# Reshaping an antibody against a Gemella N-acetyltransferase

A proline stands at the start of a helix, its nonpolar ring exposed beside a tyrosine, with charged side chains on the surrounding surface. This is our site on an N-acetyltransferase from Gemella, and our binder is an antibody Fv. All the structures and binding outcomes here come from computation, and none has been measured.

Target sequence: MEFRLNSTGEKLYFGDNENIANIYLLFPKKSDKVQVITKIYVDEQYRGQGIAGKLMATVVEYANKNNIKLEATCPYAISWFEKNNKDK

Starting Fv: VH: QVQLVESGGGSVQPGRSLRLSCEASGFTFSSYLMHWVRQPPGKGLEWVSSISRSGRFTAYADSVKGRFTISRDNARNSLYLQMNSLRLEDTAFYYCAKLVSPFAKKPGEIDYWGQGTLVTVSS VL: QSVLTQPPSASGTPGQRVTISCSGSSSSIDDDSVYWYQQLPGTAPKLLIYRNSERASGVPDRFSGSRSGTSASLAISGLRSEDEADYYCAANDFDLNEFFVFGTGTKVTVL

This is the structural model for those sequences.
């Protein structure tokens, strides 16, 4: 499963069209170097496959490569950061 | 002995503000994600807000976004809920809680709950 | 808004088995953990079950939880008068950005 980044750098999604994606993560820019994970969506038909965790791993890798500090308001992301000792 | 003690409840008119506090003891407060959960008298439970152990990440129910602000002071073992623009539907007992994590893997986990503080919003 | 639906009441006589169902209207209990809470009159909720079927510390084995698809169930075997309480299911609904969604609640009466 391969995720794409939209043109503004604020959405990861699966498939050819971000506007109808059944799997996506939103992380809008708060400032030049800070983006906030606000939502993770995995359609019902795809649940139970660890896809939300893969979205998180992908956004963290992207953020590290681009010197972006991630914040989170999405409960899954907050829980993921707790689990992975990323709440510093 | 674990304790969570809420305070700051009371009766107020719609549009007013209240600040709830929760004092924690008997466990390492700074190690846990903390929650506010409310219960209208005679009704069911509703999640309100959560805050990560460092205080860096916060989440809110849609019904309270933009009006309520969760915060914590780990040096004082305290959790807070600032409630602005109060509405009739915010009337409830408000509980401070440490709840079992969705990623909990240990057998025999346990929640910690306070006894609640009553907020009444009425004209 | 996410909703977990429970029957409003259930009853049994001492020694009987009582079951309480919990179902999501938006698949909110799909692959997320299901929790069960007991609330005695005038008290804070008490965790009985987490991760669908794991008993919390100090909970007797006559309380059991199970899950099948989008439905979950709490069973109370050997019903006792002290089991008369309100019972709530809960789940994490991360697709709707909710740490917890609570069920509508079931009042259990011991006859």

Numbering runs sequentially along each chain. Antibody residues carry a VH or VL prefix, and the rest belong to the target. Each mutant is compared with the parent, the best design so far.

## Alanine in place of VH Leu33

What happens if we trim a leucine in CDR-H1 to a methyl group? Predicted affinity decreases. The leucine rests against target Glu82, which alanine hardly reaches. That lost packing probably explains the cost, despite a new contact between VL Asp95 and target Tyr41. We keep the starting design.

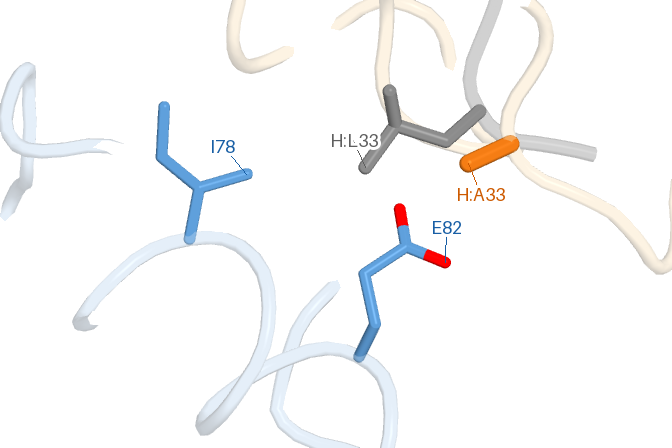
Alanine (orange) in place of VH Leu33 (gray), beside target Ile78 and Glu82 (blue). Here and below, any dashes link polar atoms that lie close in one sampled model; the description keeps to bonds found in a majority of the models.

## Alanine in place of VH Leu33, leucine in place of VH Pro102, arginine in place of VL Asp31

How does that alanine fare alongside changes in CDR-H3 and CDR-L1? The combination is expected to hurt, so the parent stays. VH Leu102 lies against target Tyr76 and Ser79, where proline only grazes Ser79. VL Arg31, like the aspartate, just brushes Gly48. Alanine again gives up its packing on Glu82, which may outweigh anything its companions add.

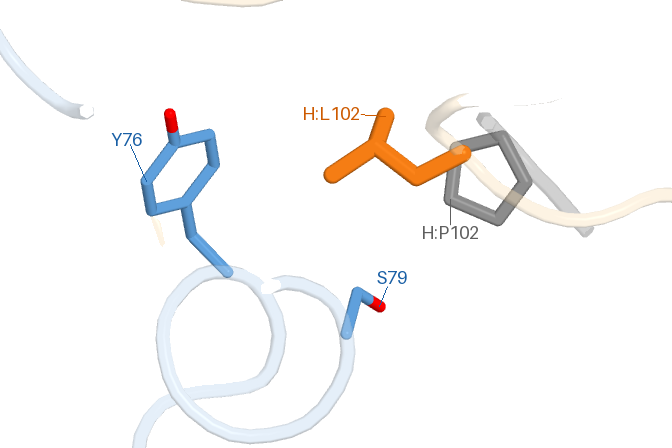
Leucine in place of VH Pro102, with target Tyr76 and Ser79.

## Phenylalanine in place of VL Asp95, methionine in place of VL Asn97, leucine in place of VL Phe99

What does a less polar CDR-L3 do? It lowers predicted affinity, and we set it aside. VL Phe95 still touches target Arg47 but cannot make the aspartate's salt bridge, and VL Ser27 loses its backbone hydrogen bond to the same arginine. Methionine reaches Cys74 as well as Pro75, while leucine keeps the contacts with Pro75 and Ile78. Weaker polar bonding to Arg47 is a plausible cause, though no change is tested alone.

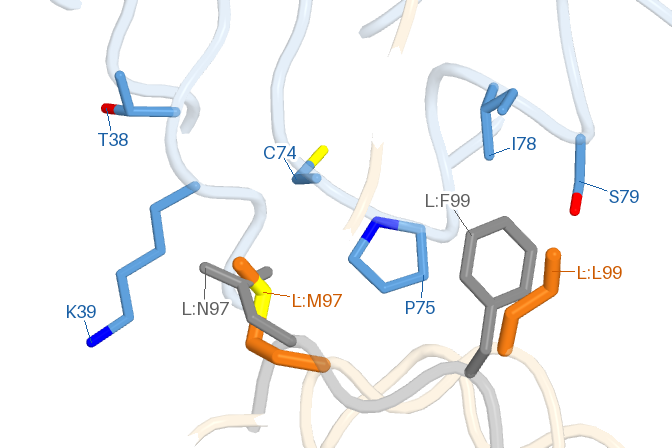
Leucine in place of VL Phe99 and methionine in place of VL Asn97, near target Cys74, Pro75 and Ile78.

## Leucine in place of VH Pro102, valine in place of VL Ile29, arginine in place of VL Asp31

Suppose the earlier leucine and arginine return, now with a valine in CDR-L1: which way does the prediction move? This set is expected to help, and it becomes the parent. VL Val29 nestles against target Ile40, Val42 and Ala52, whereas isoleucine has no consistent partner. VH Leu102 only skims Tyr76 and Ser79, and VL Arg31 makes no lasting contact. The new hydrophobic packing may matter, but the credit belongs to the three together.

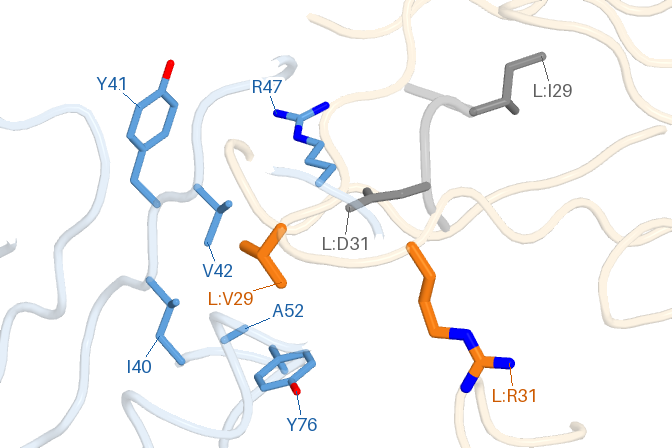
Valine in place of VL Ile29 and arginine in place of VL Asp31, with the old binder laid onto the new pose near target Ile40, Val42 and Ala52.

## Glycine in place of VH Ser31, glutamate in place of VH Arg56, glutamine in place of VL Asn97

What follows from a charge reversal in CDR-H2, plus two smaller changes? Predicted affinity falls, and the parent stands. Glutamate turns a repulsion with target Lys69 into a salt bridge, but it sits near the negative Glu71 and lacks arginine's hydrogen bonds to the Leu70 and Lys88 backbones. Neighbouring CDR-H2 residues also lose bonds to Asp87. Glycine drops a faint contact with Glu82, and glutamine loses a bond to the Thr38 backbone. The salt bridge seems too little to repay all this.

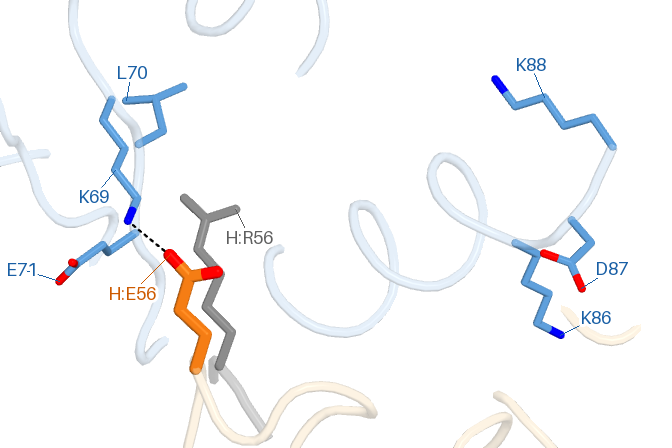
Glutamate in place of VH Arg56, among target Lys69, Leu70, Glu71 and Lys88.

## Lysine in place of VH Phe57, isoleucine in place of VL Asn97

What if CDR-H2 trades a ring for a charge while CDR-L3 gives up an amide? Predicted affinity decreases sharply, and neither change is kept. The mutant has no reliable modelled pose, so we must reason from the parent. There, VH Phe57 lies against target Glu71, Ala72, Ile78, Phe81 and Asp87, a partly hydrophobic patch where a charge could be costly to bury. Isoleucine also lacks the amide that lets asparagine bond to the Thr38 backbone.

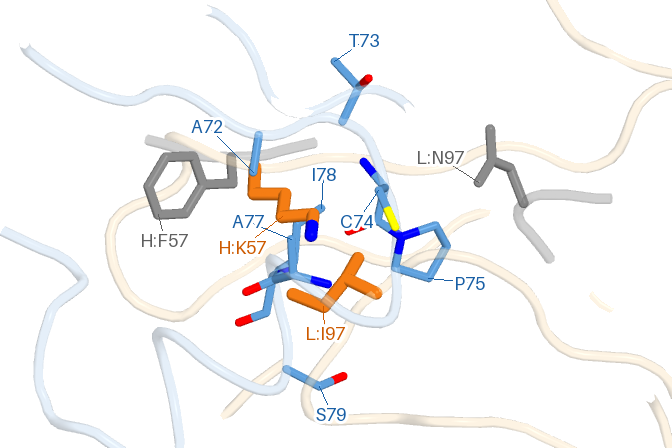
Lysine in place of VH Phe57 and isoleucine in place of VL Asn97, laid onto the parent's pose near target Ala72, Pro75 and Ile78.

## Tyrosine in place of VL Phe94, valine in place of VL Phe99

How does CDR-L3 respond to a hydroxyl on one ring and the removal of another ring? The pair is expected to hurt badly, leaving the parent unchanged. Both phenylalanines touch target Pro75, with VL Phe94 also on Tyr76 and VL Phe99 on Ile78. Valine may leave a gap, or the hydroxyl may fit poorly. The mutant cannot be placed with confidence, so contacts cannot settle it.

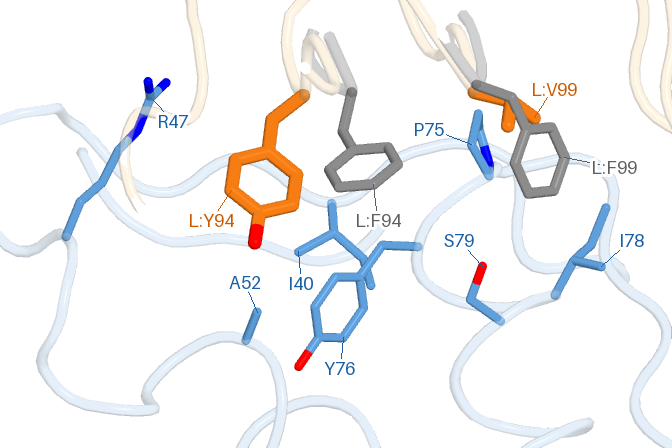
Tyrosine in place of VL Phe94 and valine in place of VL Phe99, with target Pro75, Tyr76 and Ile78.

## Threonine in place of VH Tyr32, asparagine in place of VL Ser27, aspartate in place of VL Phe99

What do small polar residues bring to CDR-H1, CDR-L1 and CDR-L3? They bring a large decrease in predicted affinity, and we discard them. VL Asp99 loses target Ile78 and scarcely meets Pro75, and a carboxylate probably suits that nonpolar surface poorly. Nearby, VL Phe94 leaves Tyr76 and VL Asp95 loses its salt bridge to Arg47. Threonine, like tyrosine, only grazes Glu82, while asparagine gains packing on Glu44.

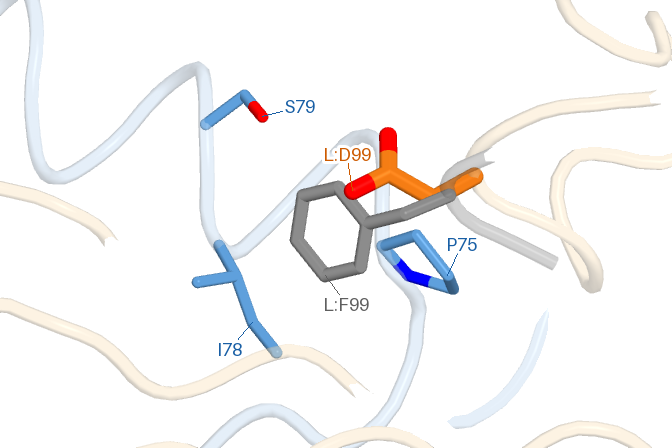
Aspartate in place of VL Phe99, beside target Pro75, Ile78 and Ser79.

## Tyrosine in place of VL Asn92

What would you predict for an extra aromatic ring in CDR-L3? Predicted affinity increases, and this mutant is the new parent. Asparagine has no stable contact with the target, but tyrosine reaches Pro75 and Tyr76. Aromatic faces pack well against proline, which likely explains the gain. The surroundings adjust too: VH Ala59 meets Pro75 and VL Ser27 engages Glu44 and Arg47, while VL Asp95 lets go of Tyr41 and its Arg47 salt bridge.

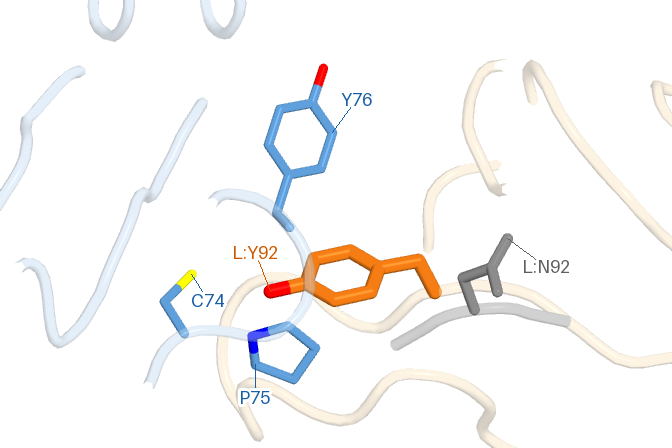
Tyrosine in place of VL Asn92, with target Cys74, Pro75 and Tyr76.

## Serine in place of VH Phe103

And if a CDR-H3 ring gives way to a small polar side chain? This change alone is expected to hurt greatly, so phenylalanine stays. Its ring spans target Tyr76, Ser79, Trp80 and Lys83 along one face of the helix, whereas serine only just reaches Lys83. Uncovering that face is the likeliest cause.

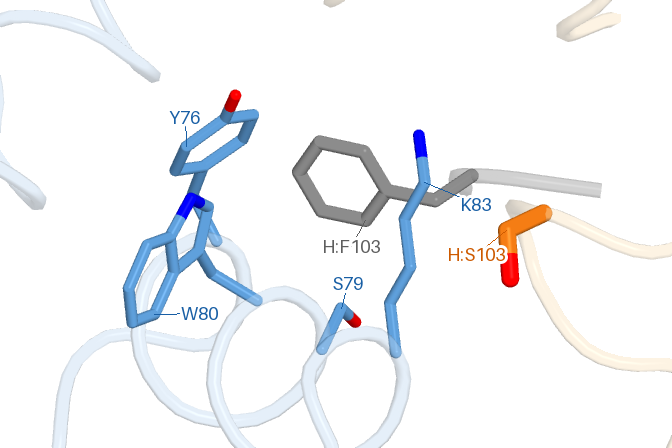
Serine in place of VH Phe103, facing target Tyr76, Ser79, Trp80 and Lys83.

## Valine in place of VH Phe57, proline in place of VL Val29, serine in place of VL Asp32

How does a smaller hydrophobic residue in CDR-H2 combine with an altered CDR-L1? Predicted affinity drops steeply, and we retain the parent. Of the patch that phenylalanine covers, valine keeps only target Ile78, and nearby backbone bonds to Asp87 disappear. Proline loses the backbone hydrogen bond to Arg47, and serine loses the bond to the Gly48 backbone. VH position 57 seems to need size as well as hydrophobicity, although CDR-L1 may share the blame.

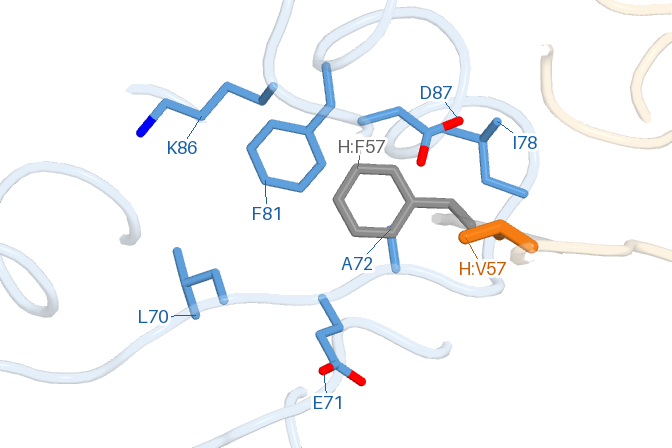
Valine in place of VH Phe57, among target Glu71, Ala72, Ile78, Phe81 and Asp87.

## Alanine in place of VH Ser54, tyrosine in place of VL Arg31, leucine in place of VL Phe99

What if CDR-H2 sheds a hydroxyl, CDR-L1 a charge and CDR-L3 a ring? Together these are expected to hurt severely, and none carries forward. Alanine keeps the backbone bond to target Asp87 but loses the side-chain bond. Tyrosine forfeits the salt bridge that VL Arg31 makes with Glu44 in this parent. Leucine still touches Pro75, though perhaps with a poorer fit. Any of the three could contribute.

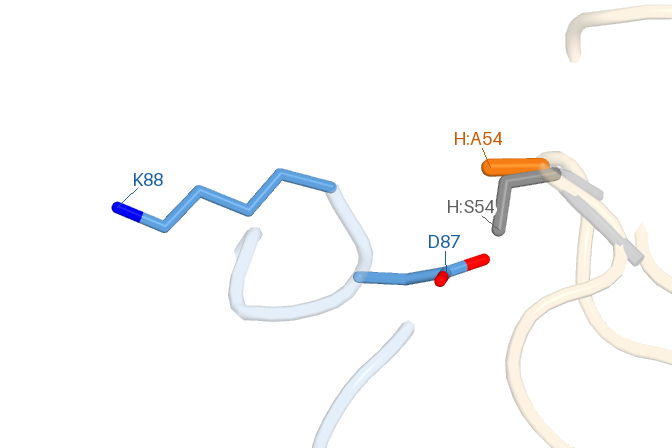
Alanine in place of VH Ser54, beside target Asp87 and Lys88.

## Leucine in place of VH Phe103, glutamate in place of VL Asp30, methionine in place of VL Glu98

Where does leucine in CDR-H3 take us, with changes in CDR-L1 and CDR-L3? Predicted affinity decreases, so the parent remains. Leucine touches the same target residues as phenylalanine and adds a backbone bond to Lys83, while both VL positions stay at the fringe of the interface. Contacts elsewhere come and go without clearly explaining the result. The loss is milder than with serine, suggesting that hydrophobic bulk partly substitutes for the ring.

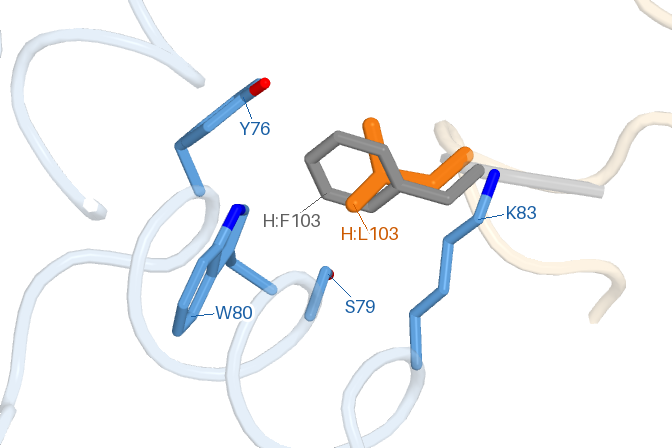
Leucine in place of VH Phe103, with target Tyr76, Ser79, Trp80 and Lys83.

## Alanine in place of VH Leu33, asparagine in place of VH Ser101

What does the CDR-H1 alanine do when paired with an amide in CDR-H3? The pair is expected to help, and both enter the parent. VH Asn101 packs against target Ser79 and hydrogen-bonds to its backbone, where serine has no steady partner. Alanine gives up packing on Ile78 and Glu82 but keeps a backbone bond to Glu82. Since alanine alone lowers the starting design's predicted affinity, asparagine is the likelier contributor, but it is never tested alone and the parent has changed.

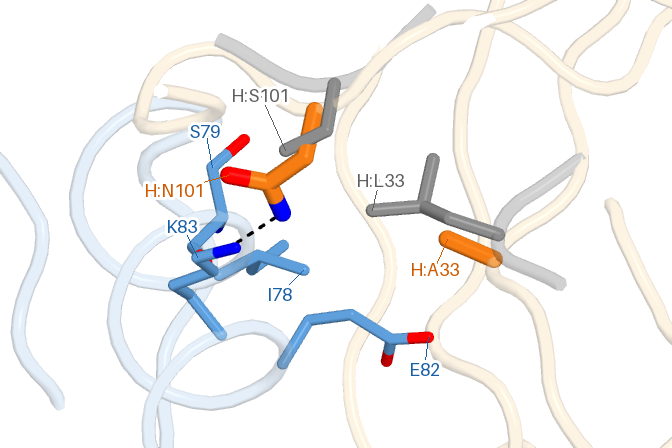
Alanine in place of VH Leu33 and asparagine in place of VH Ser101, near target Ile78, Ser79 and Glu82.

## Phenylalanine in place of VH Asn101, asparagine in place of VL Asp32

What about a ring at that same CDR-H3 position, with one less charge in CDR-L1? A large decrease in predicted affinity follows, and the parent holds. Phenylalanine has no side-chain group to bond with the target Ser79 backbone and may crowd the helix. VL Asp32 only brushes Arg47 and Gly48 in the parent. Without a dependable pose for the mutant, the cause remains uncertain.

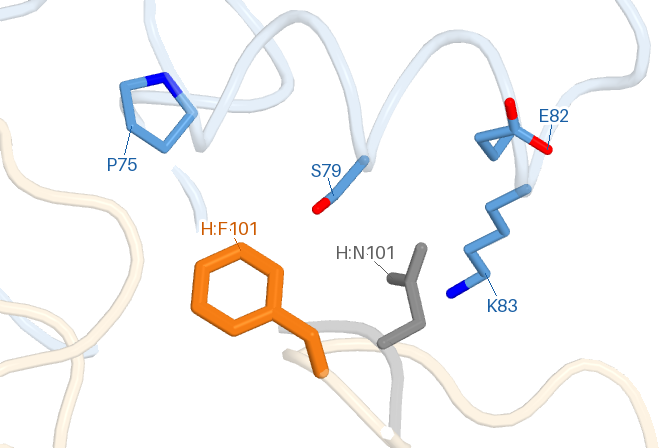
Phenylalanine in place of VH Asn101, with target Pro75, Ser79, Glu82 and Lys83.

## The resulting design

The best design carries VH Ala33, VH Asn101, VH Leu102, VL Val29, VL Arg31 and VL Tyr92. Its predicted affinity is far higher than that of the starting Fv, and its interface is modelled with confidence.

Final Fv: VH: QVQLVESGGGSVQPGRSLRLSCEASGFTFSSYAMHWVRQPPGKGLEWVSSISRSGRFTAYADSVKGRFTISRDNARNSLYLQMNSLRLEDTAFYYCAKLVNLFAKKPGEIDYWGQGTLVTVSS VL: QSVLTQPPSASGTPGQRVTISCSGSSSSVDRDSVYWYQQLPGTAPKLLIYRNSERASGVPDRFSGSRSGTSASLAISGLRSEDEADYYCAAYDFDLNEFFVFGTGTKVTVL

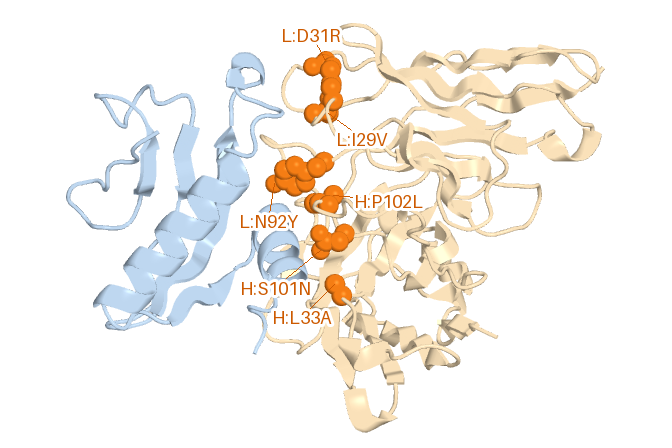
The whole final complex, with the target pale blue, the binder pale orange and the side chains that differ from the start as orange spheres.

## What does this target want from a binder?

The predictions favor aromatic cover over the helix that begins at target Pro75. Single changes support VH Phe103 along the helix face and VL Tyr92 against Pro75 and Tyr76. Phenylalanine also looks preferable at VH 57, VL 94 and VL 99, though that evidence comes from combined changes.

Around this core, they favor well-placed polar groups: VH Ser52 and VH Ser54 bonding to target Asp87, VL Arg31 pairing with Glu44, and VH Arg56, VH Asn101 and VL Asn97 bonding to the target backbone.

They disfavor shrinking the core rings, putting charges in their place, or trading a hydrogen-bond network for a salt bridge. Alanine at VH 33 depends on context, and is favored here only in the mutant that also brings VH Asn101.